# Shaping a helical minibinder against a Pseudomonas prophage protein

The target is a protein, or possibly one domain of a protein, from the Pseudomonas prophage PssSM-03.

Target sequence: MSKPFDMELFLGGVLTGSHATRHRHLRQAKAIQTAIANRWQRDNPWTWQRKHLAWFLNYQVNPNAESTRYYYLLTVHLLITRLGKSWQFKQ

Starting binder, 66 residues in three helices: NLSEKLEEEAQKYIKKAQEALKAGKEKESSDLNEKAYKYYQELFYYYLKNGLSKSEAYRLVREASQ

Structure prediction before any mutation:
């Protein structure tokens, strides 16, 4: 069975803060990875486009969970920082 | 030693990827970043082969990446 692209290794250079904070970001990054892979079969973040992350934020996060969306935005920021992108997303 | 060499190679490709991105060469930057990822993956497995737990190996690779 093939393993998905390792998000923990991918984010190693940008994961800072407490253990709890890093764990939350990693869990959320893996959730984003799974969602994008299920929809577009892309588990490698180097193949992602802005539209994939926007789709996740707009349609895969419960619209009634404002704090959850905010924390996913923070994780998306880490992802695009690692990817070297300057993409903007509405809060 | 092997871990130091793997870390040096990963950092070399990270620097090259940053330079390519500044020059607007997005595909080249992405390819170079994937090379760096592969070296960090080798470093991770090197630590596992040397008896570290998964969590310790991830920690050491994370520290090497920063």
């Amino acid at each position: 069975m093939s393993k998905p692209f390792d998000m923990e290794l991918f984010l190693g250079g940008v994961l800072t803060g407490s253990h709890a904070t890093r764990h939350r970001h990693l869990r959320q990054a893996k959730a984003i990875q799974t969602a994008i892979a299920n929809r577009w079969q892309r588990d490698n973040p180097w193949t992602w486009q802005r539209k994939h992350l926007a789709w996740f934020l707009n349609y895969q996060v419960n619209p009634n969970a404002e704090s959850t969306r905010y924390y996913y935005l923070l994780t998306v920021h880490l992802l695009i920082t690692r990817l070297g992108k300057s993409w903007q997303f509405k809060q | 030693n092997l871990s130091e060499k793997l870390e040096e190679e990963a950092q070399k490709y990270i620097k090259k990827a940053q330079e390519a991105l500044k020059a607007g060469k997005e595909k080249e930057s992405s390819d170079l970043n994937e090379k760096a990822y592969k070296y960090y993956q080798e470093l991770f497995y090197y630590y596992l082969k040397n008896g570290l737990s998964k969590s310790e190996a991830y920690r050491l690779v994370r520290e090497a990446s920063q």

The site combines helices and loops. The target presents hydrophobic surface at Leu9 and Trp46, acidic groups at Asp6 and Glu8, accessible backbone around Gly12, and basic side chains at Arg22, Arg82 and Lys85.

All structures and binding outcomes here are computed, not measured. Each trial makes substitutions in the best binder so far, called the reference.

## Trial 1: tyrosine 37 to phenylalanine, phenylalanine 44 to methionine, tyrosine 58 to isoleucine

All three original rings lie against target Leu9, and both tyrosines hydrogen-bond to target Asp6. After these substitutions, the predicted interface is plausibly about as stable as before, and the reference stays.

The new side chains still cover Leu9, but the binder shifts. Its Gln41 and Lys54 pick up target Asp6, while contacts with target Arg82, Gly84 and Lys85 go. The gains may offset the losses.

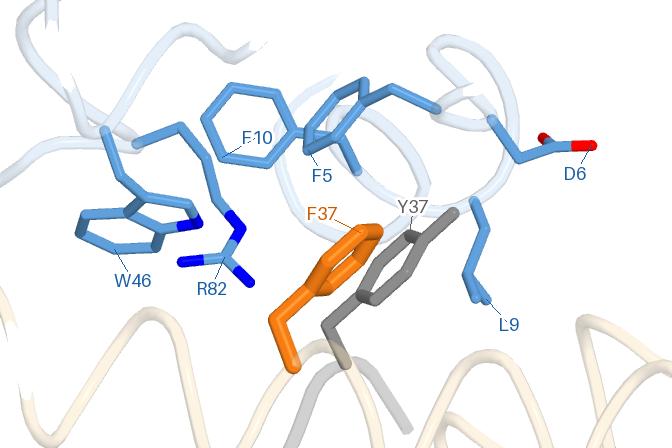
Tyrosine 37 to phenylalanine, old side chain gray and new orange, with target Phe5, Asp6, Leu9 and Phe10 among the residues in blue. The close-ups each come from a single predicted structure, whose polar contacts are dashed; the description keeps to bonds found in a majority of the models.

## Trial 2: isoleucine 14 to aspartate, glutamine 41 to glutamate

Binder Ile14, on helix 1, only grazes target Arg82, while Gln41, on helix 2, rests on target Leu9. With both altered, the predicted grip tightens, and this design becomes the reference.

Asp14 forms a salt bridge with Arg82, and Glu41 stays on Leu9. Binder Glu26 trades its salt bridge with target Lys85 for hydrogen bonds to target Ser86. The new charge pair is an attractive explanation, though neither substitution is tested alone.

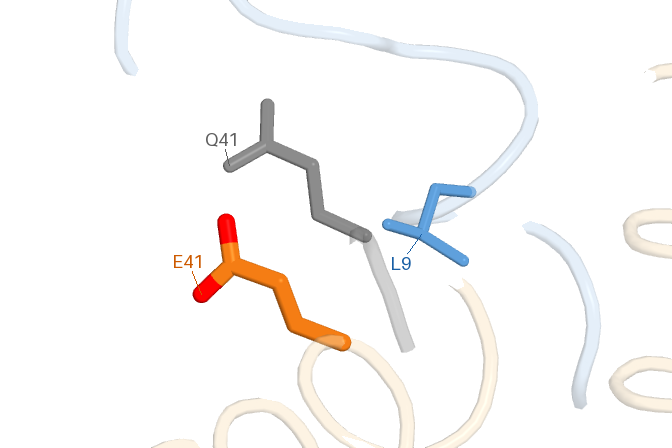
Glutamine 41 to glutamate, beside target Leu9.

## Trial 3: valine 61 to glutamine, arginine 62 to glutamine

On helix 3, Val61 brushes target Leu9, and Arg62 lies against target Gly12 and Arg22. The variant is a far weaker predicted hit than the reference.

It finds no reliable placement, so there are no contacts to interpret. Removing one of two neighbouring positive charges is apparently no guarantee of a gain.

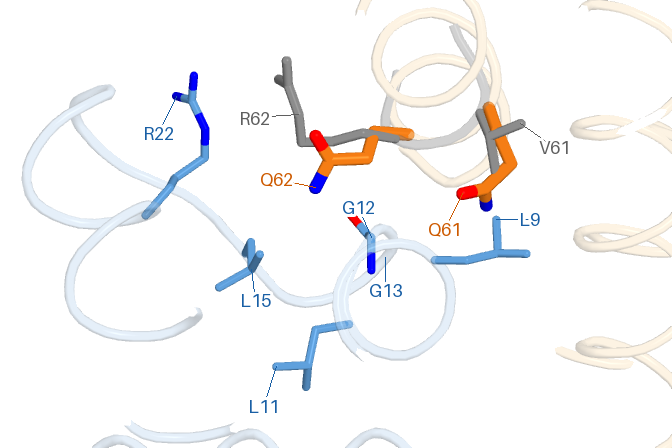
Valine 61 and arginine 62 to glutamine, overlaid on the reference pose near target Leu9, Gly12 and Arg22.

## Trial 4: aspartate 14 to glutamate, tyrosine 37 to arginine, arginine 62 to tyrosine

Binder Asp14 pairs with target Arg82, Arg62 adjoins target Arg22, and Tyr37 sits among target Phe5, Leu9, Phe10 and Trp46. With these substitutions, the design likely ranks far below the reference in predicted binding.

Its pose is uncertain. A charge in that hydrophobic cluster could be costly, although either other change may contribute.

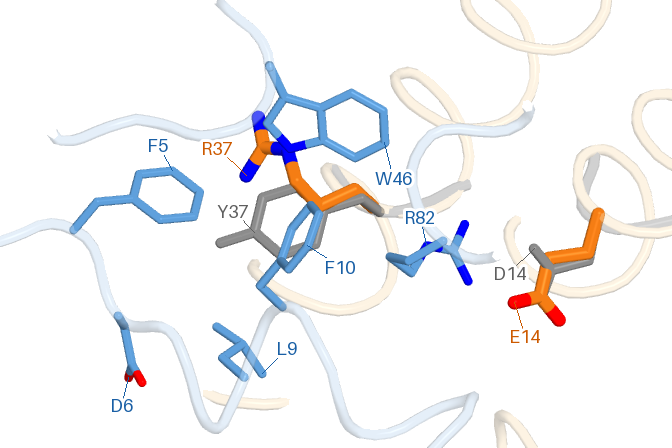
Tyrosine 37 to arginine and aspartate 14 to glutamate, overlaid on the reference pose near target Phe10, Trp46 and Arg82.

## Trial 5: glutamate 26 to glutamine, arginine 62 to glutamine

Glu26, on helix 2, hydrogen-bonds to the backbone and side chain of target Ser86, while Arg62 covers target Gly12. It would seem that neutralizing both leaves predicted affinity much lower.

No dependable complex emerges. Gln62 is shared with trial 3, which casts suspicion on it without isolating it.

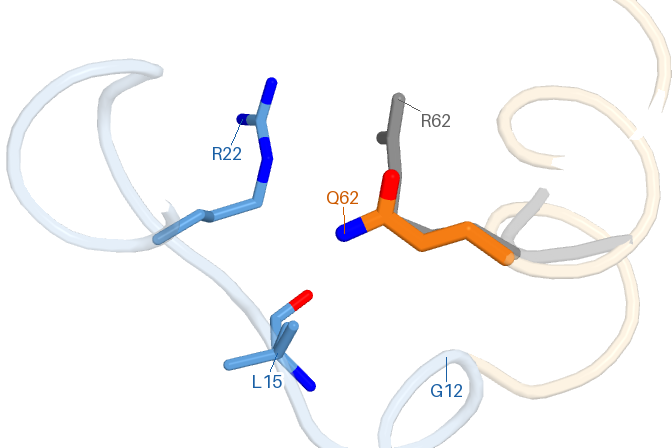
Arginine 62 to glutamine, overlaid on the reference pose near target Gly12, Leu15 and Arg22.

## Trial 6: glutamate 26 to arginine, arginine 62 to lysine

Binder Glu26, against target Lys85, reverses its charge, while position 62, against target Gly12 and Arg22, stays positive. The model suggests that this leaves affinity far lower than before.

The docking is unresolved. Arg26 may repel Lys85, and lysine may be a poor stand-in for arginine's flat guanidinium group.

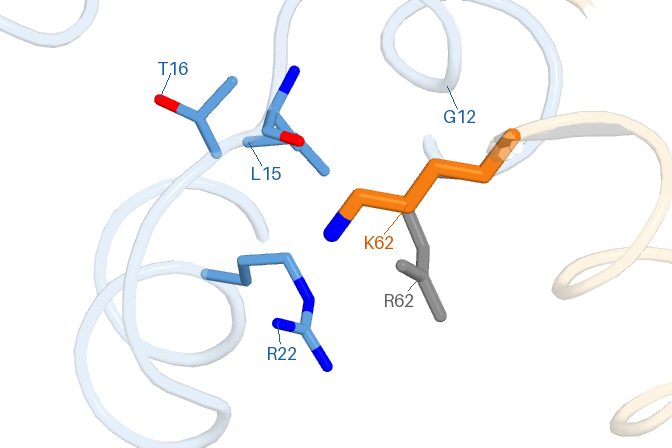
Arginine 62 to lysine, overlaid on the reference pose near target Gly12 and Arg22.

## Trial 7: serine 30 to valine, glutamate 41 to aspartate, arginine 62 to methionine

Binder Ser30 hydrogen-bonds to the backbone of target Leu83, Glu41 touches target Leu9, and Arg62 meets target Arg22. The modelled interface afterwards is plausibly far less stable.

No clear binding mode appears. Valine lacks the hydroxyl, aspartate has less reach and methionine has no guanidinium, and any of these could matter.

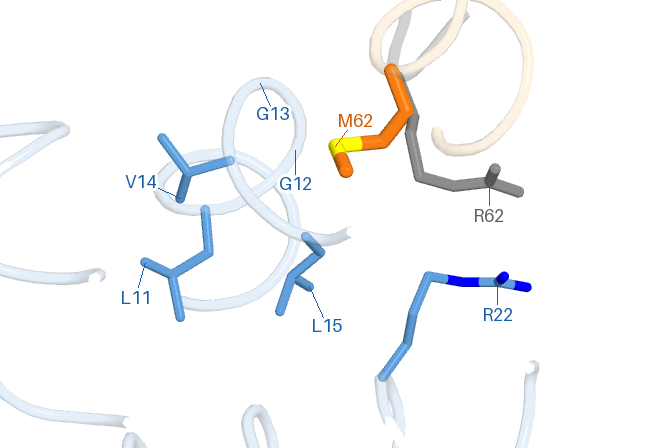
Arginine 62 to methionine, overlaid on the reference pose near target Gly12, Leu15 and Arg22.

## Trial 8: phenylalanine 44 to aspartate, tyrosine 58 to alanine

Both binder rings cover target Leu9, and Tyr58 also contacts target Asp6 and Glu8. Their replacement greatly loosens the predicted grip.

The binder cannot be placed with confidence. Stripping two rings from Leu9 while adding an acid near an acidic patch is a likely cause.

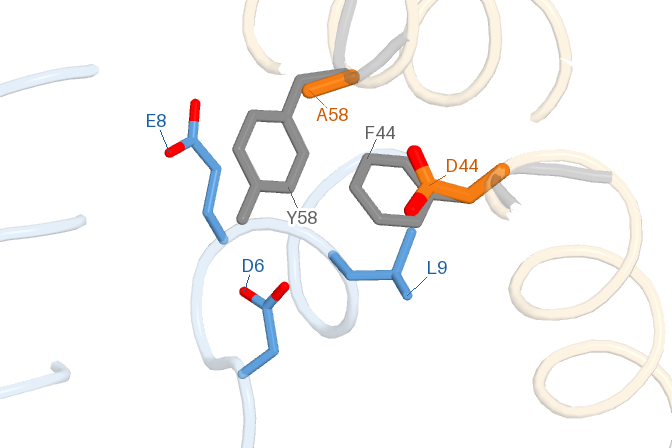
Tyrosine 58 to alanine and phenylalanine 44 to aspartate, overlaid on the reference pose near target Asp6, Glu8 and Leu9.

## Trial 9: tyrosine 58 to asparagine, serine 65 to alanine

On helix 3, Tyr58 spans target Asp6, Glu8 and Leu9, and Ser65 hydrogen-bonds to the backbone of target Gly13. This variant is a much weaker computed hit than the reference.

Its position is unsettled. Asparagine probably offers Leu9 too little nonpolar surface, and alanine has no hydroxyl to give.

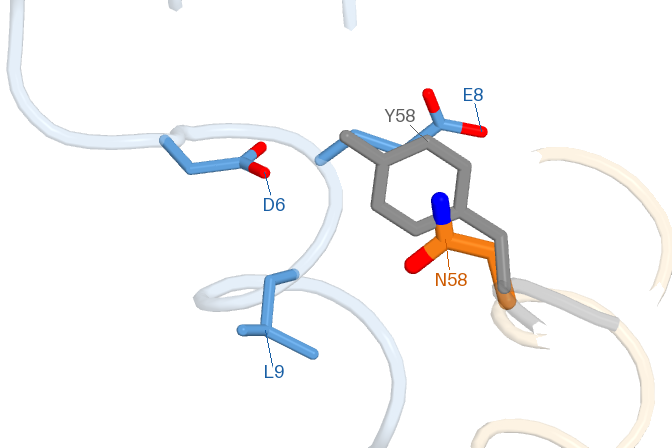
Tyrosine 58 to asparagine, with target Asp6, Glu8 and Leu9.

## Trial 10: asparagine 33 to tyrosine, tyrosine 58 to lysine

Asn33, on helix 2, hydrogen-bonds to target Arg82 and touches target Trp46, Leu83 and Gly84. Binder Tyr58 covers target Leu9. With both replaced, the design likely ranks far below the reference in predicted binding.

Lys58 makes salt bridges with target Asp6 and Glu8 but leaves Leu9. Tyr33 keeps Trp46 and Gly84 but loses Arg82 and Leu83. The new charge pairs seem not to repay the lost packing and hydrogen bonds.

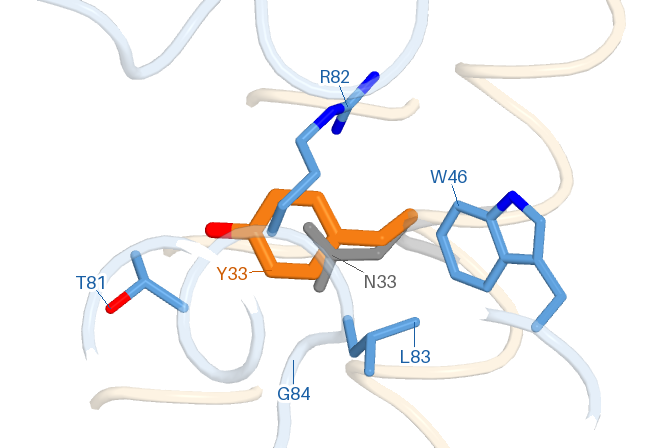
Asparagine 33 to tyrosine, with target Trp46, Arg82, Leu83 and Gly84.

## Trial 11: glutamate 26 to valine, glutamate 41 to phenylalanine

Binder Glu26 holds target Ser86, and Glu41 leans on target Leu9. It would seem that making both hydrophobic leaves predicted affinity far lower.

There is no trustworthy pose. Valine cannot reproduce the hydrogen bonds to Ser86, and phenylalanine may crowd the space beside Leu9.

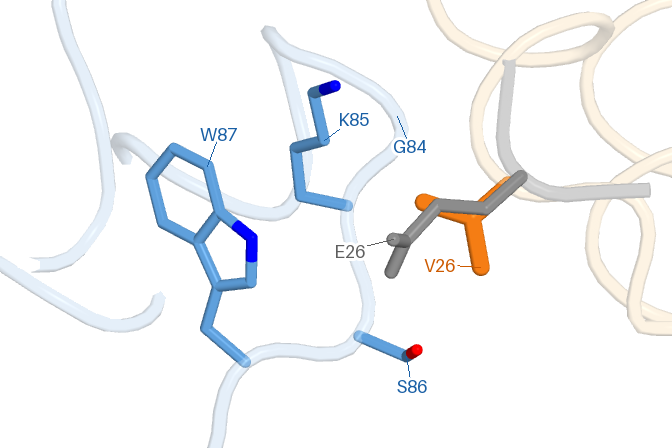
Glutamate 26 to valine, overlaid on the reference pose near target Lys85 and Ser86.

## Trial 12: serine 30 to threonine, glutamate 34 to histidine, glutamate 41 to glutamine

Along helix 2, Ser30 meets target Leu83 and Lys85, Glu34 target Trp46, and Glu41 target Leu9. The model suggests that these substitutions leave affinity higher than before, and they join Asp14 in a new reference.

Thr30 keeps the backbone hydrogen bond to Leu83, adds one to Lys85, and now nestles against Trp46 and Leu83. His34 stays on Trp46. The restored Gln41 reaches target Lys3 and hydrogen-bonds to the backbone of target Pro4. Threonine's extra methyl plausibly improves the fit, but the credit belongs to the set.

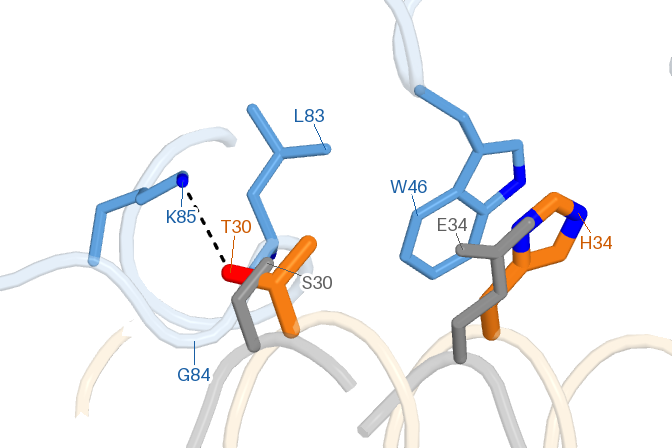
Serine 30 to threonine and glutamate 34 to histidine, with target Trp46, Leu83 and Lys85.

## Trial 13: glutamate 26 to tyrosine, histidine 34 to valine

Binder Glu26 engages target Lys85 and Ser86, and His34 lies on target Trp46. The predicted interface after these substitutions is plausibly less stable.

Val34 still touches Trp46, but Tyr26 makes no lasting contact. Binder Asp14 and Ser29 also release target Arg82 and Gly84, suggesting that this whole edge slackens.

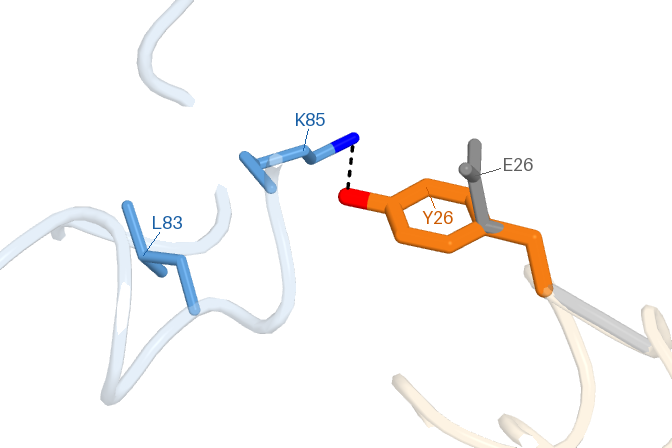
Glutamate 26 to tyrosine near target Leu83 and Lys85, with the reference binder overlaid on the new pose.

## Trial 14: histidine 34 to glutamate, phenylalanine 44 to tyrosine, lysine 54 to serine

Binder His34 touches target Trp46 and Phe44 target Leu9, while Lys54 has no consistent partner. Altering them loosens the predicted grip.

Glu34 and Tyr44 keep those neighbours, and Ser54 stays free. The binder's Asp14 salt bridge and Thr30 packing against target Leu83 disappear, for reasons the local contacts do not explain.

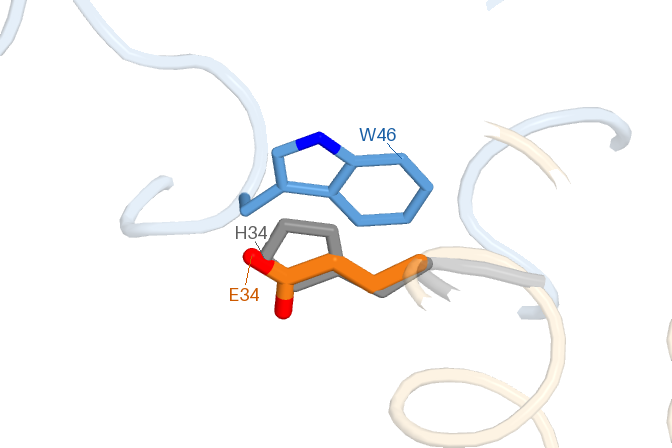
Histidine 34 to glutamate, beside target Trp46.

## Trial 15: tyrosine 37 to phenylalanine, tyrosine 58 to phenylalanine

Binder Tyr37 hydrogen-bonds to the backbone of target Asp6, and Tyr58 to its side chain. Without these hydroxyls, the binder is a weaker predicted hit than the reference.

Both rings keep their packing, but the hydrogen bonds vanish, as do some contacts with target Leu83 and Gly84. At least one hydroxyl therefore seems useful in this pose. In trial 1, other residues took over Asp6, perhaps masking the loss.

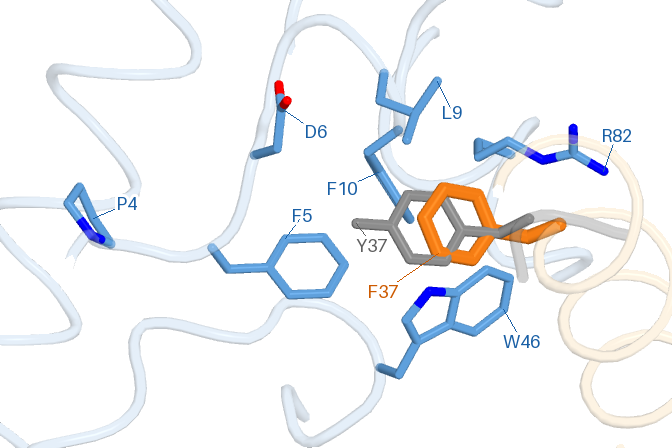
Tyrosine 37 to phenylalanine, with target Phe5, Asp6, Leu9, Phe10 and Trp46.

## Trial 16: glutamate 26 to lysine, tyrosine 58 to aspartate, glutamine 66 to serine

Binder Glu26 adjoins target Lys85, and Tyr58 target Asp6 and Glu8. The terminal Gln66 hydrogen-bonds to the backbone of target Gly12 and Leu15. With these substitutions, predicted binding likely ranks far below that of the reference.

No convincing complex forms in the model. Lys26 and Asp58 would each face like charges, and serine may fall short of the backbone.

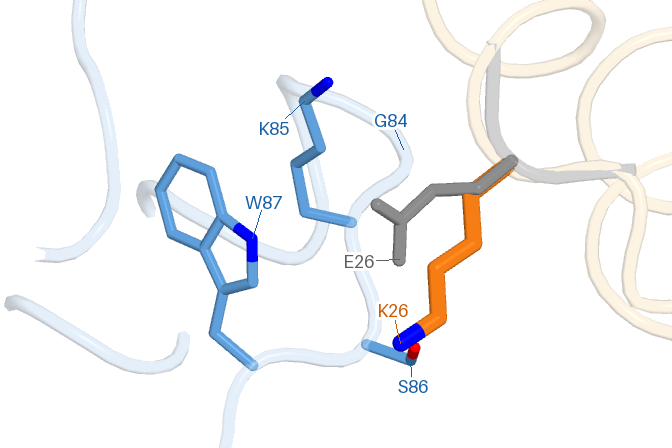
Glutamate 26 to lysine, overlaid on the reference pose near target Lys85 and Ser86.

## Trial 17: glutamate 26 to tryptophan, glutamine 66 to aspartate

Both original residues hydrogen-bond to the target backbone, Glu26 at Ser86 and Gln66 at Gly12 and Leu15. It would seem that replacing them leaves predicted affinity lower.

Trp26 rests on Ser86 without hydrogen bonding, and Asp66 finds no steady partner. Bulk probably cannot replace these polar links, and aspartate lacks glutamine's donor group.

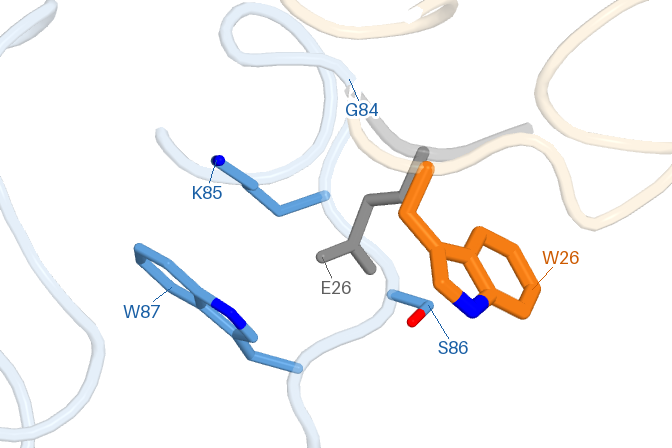
Glutamate 26 to tryptophan, with target Gly84, Lys85, Ser86 and Trp87.

## Trial 18: glutamine 41 to histidine, tyrosine 45 to phenylalanine, arginine 62 to tyrosine

Binder Gln41 contacts target Lys3, Pro4 and Leu9, Tyr45 touches the same lysine, and Arg62 spans target Gly12 and Arg22. The model suggests that these substitutions leave affinity far lower than before.

His41 keeps only Leu9, Phe45 disengages, and Tyr62 keeps only Arg22. Binder Gln66 also loses its backbone hydrogen bonds, so the cost is probably spread across both patches.

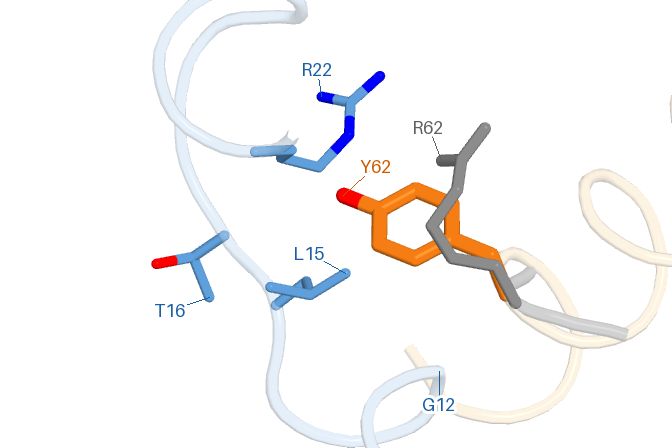
Arginine 62 to tyrosine, with target Gly12, Leu15, Thr16 and Arg22.

## The resulting design and what this target wants

The best design comes from trial 12 and is predicted to bind far better than the start. It carries isoleucine 14 to aspartate, serine 30 to threonine and glutamate 34 to histidine, with position 41 back at glutamine.

Final sequence: NLSEKLEEEAQKYDKKAQEALKAGKEKESTDLNHKAYKYYQELFYYYLKNGLSKSEAYRLVREASQ

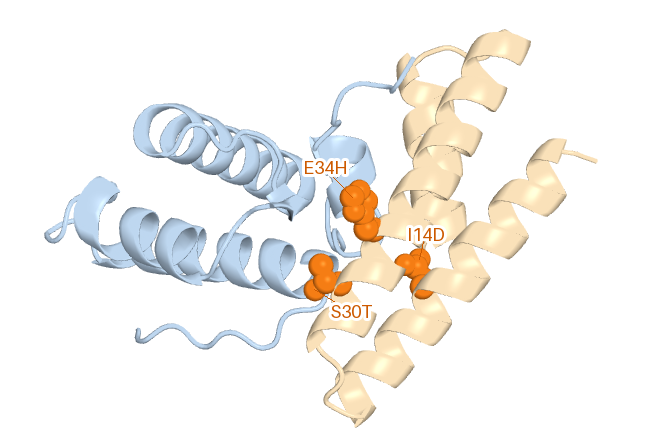
The final complex, target pale blue and binder pale orange, with side chains that differ from the start as orange spheres.

The predictions favor hydrophobic cover for target Leu9 from binder Tyr37, Phe44, Tyr58 and Val61, with the tyrosine hydroxyls reaching target Asp6. Other sizeable nonpolar residues are tolerated in one combination with a shifted pose. Nearby, binder Gln41 supplies an amide to the backbone of target Pro4.

Around target Trp46 and the stretch from Arg82 to Ser86, they favor acids at binder positions 14 and 26, compact hydrogen-bonding residues at 29, 30 and 33, and histidine at 34. Around target Gly12, they favor binder Arg62, Ser65 and Gln66. Every variant lacking Arg62 fares far worse, despite the like charge of target Arg22 beside it.

Because substitutions always come in groups, these preferences remain inferences. With that caution, the predictions argue against replacing Arg62 or Glu26, putting small or charged residues at binder position 58, and trading the packing on target Leu9 for salt bridges.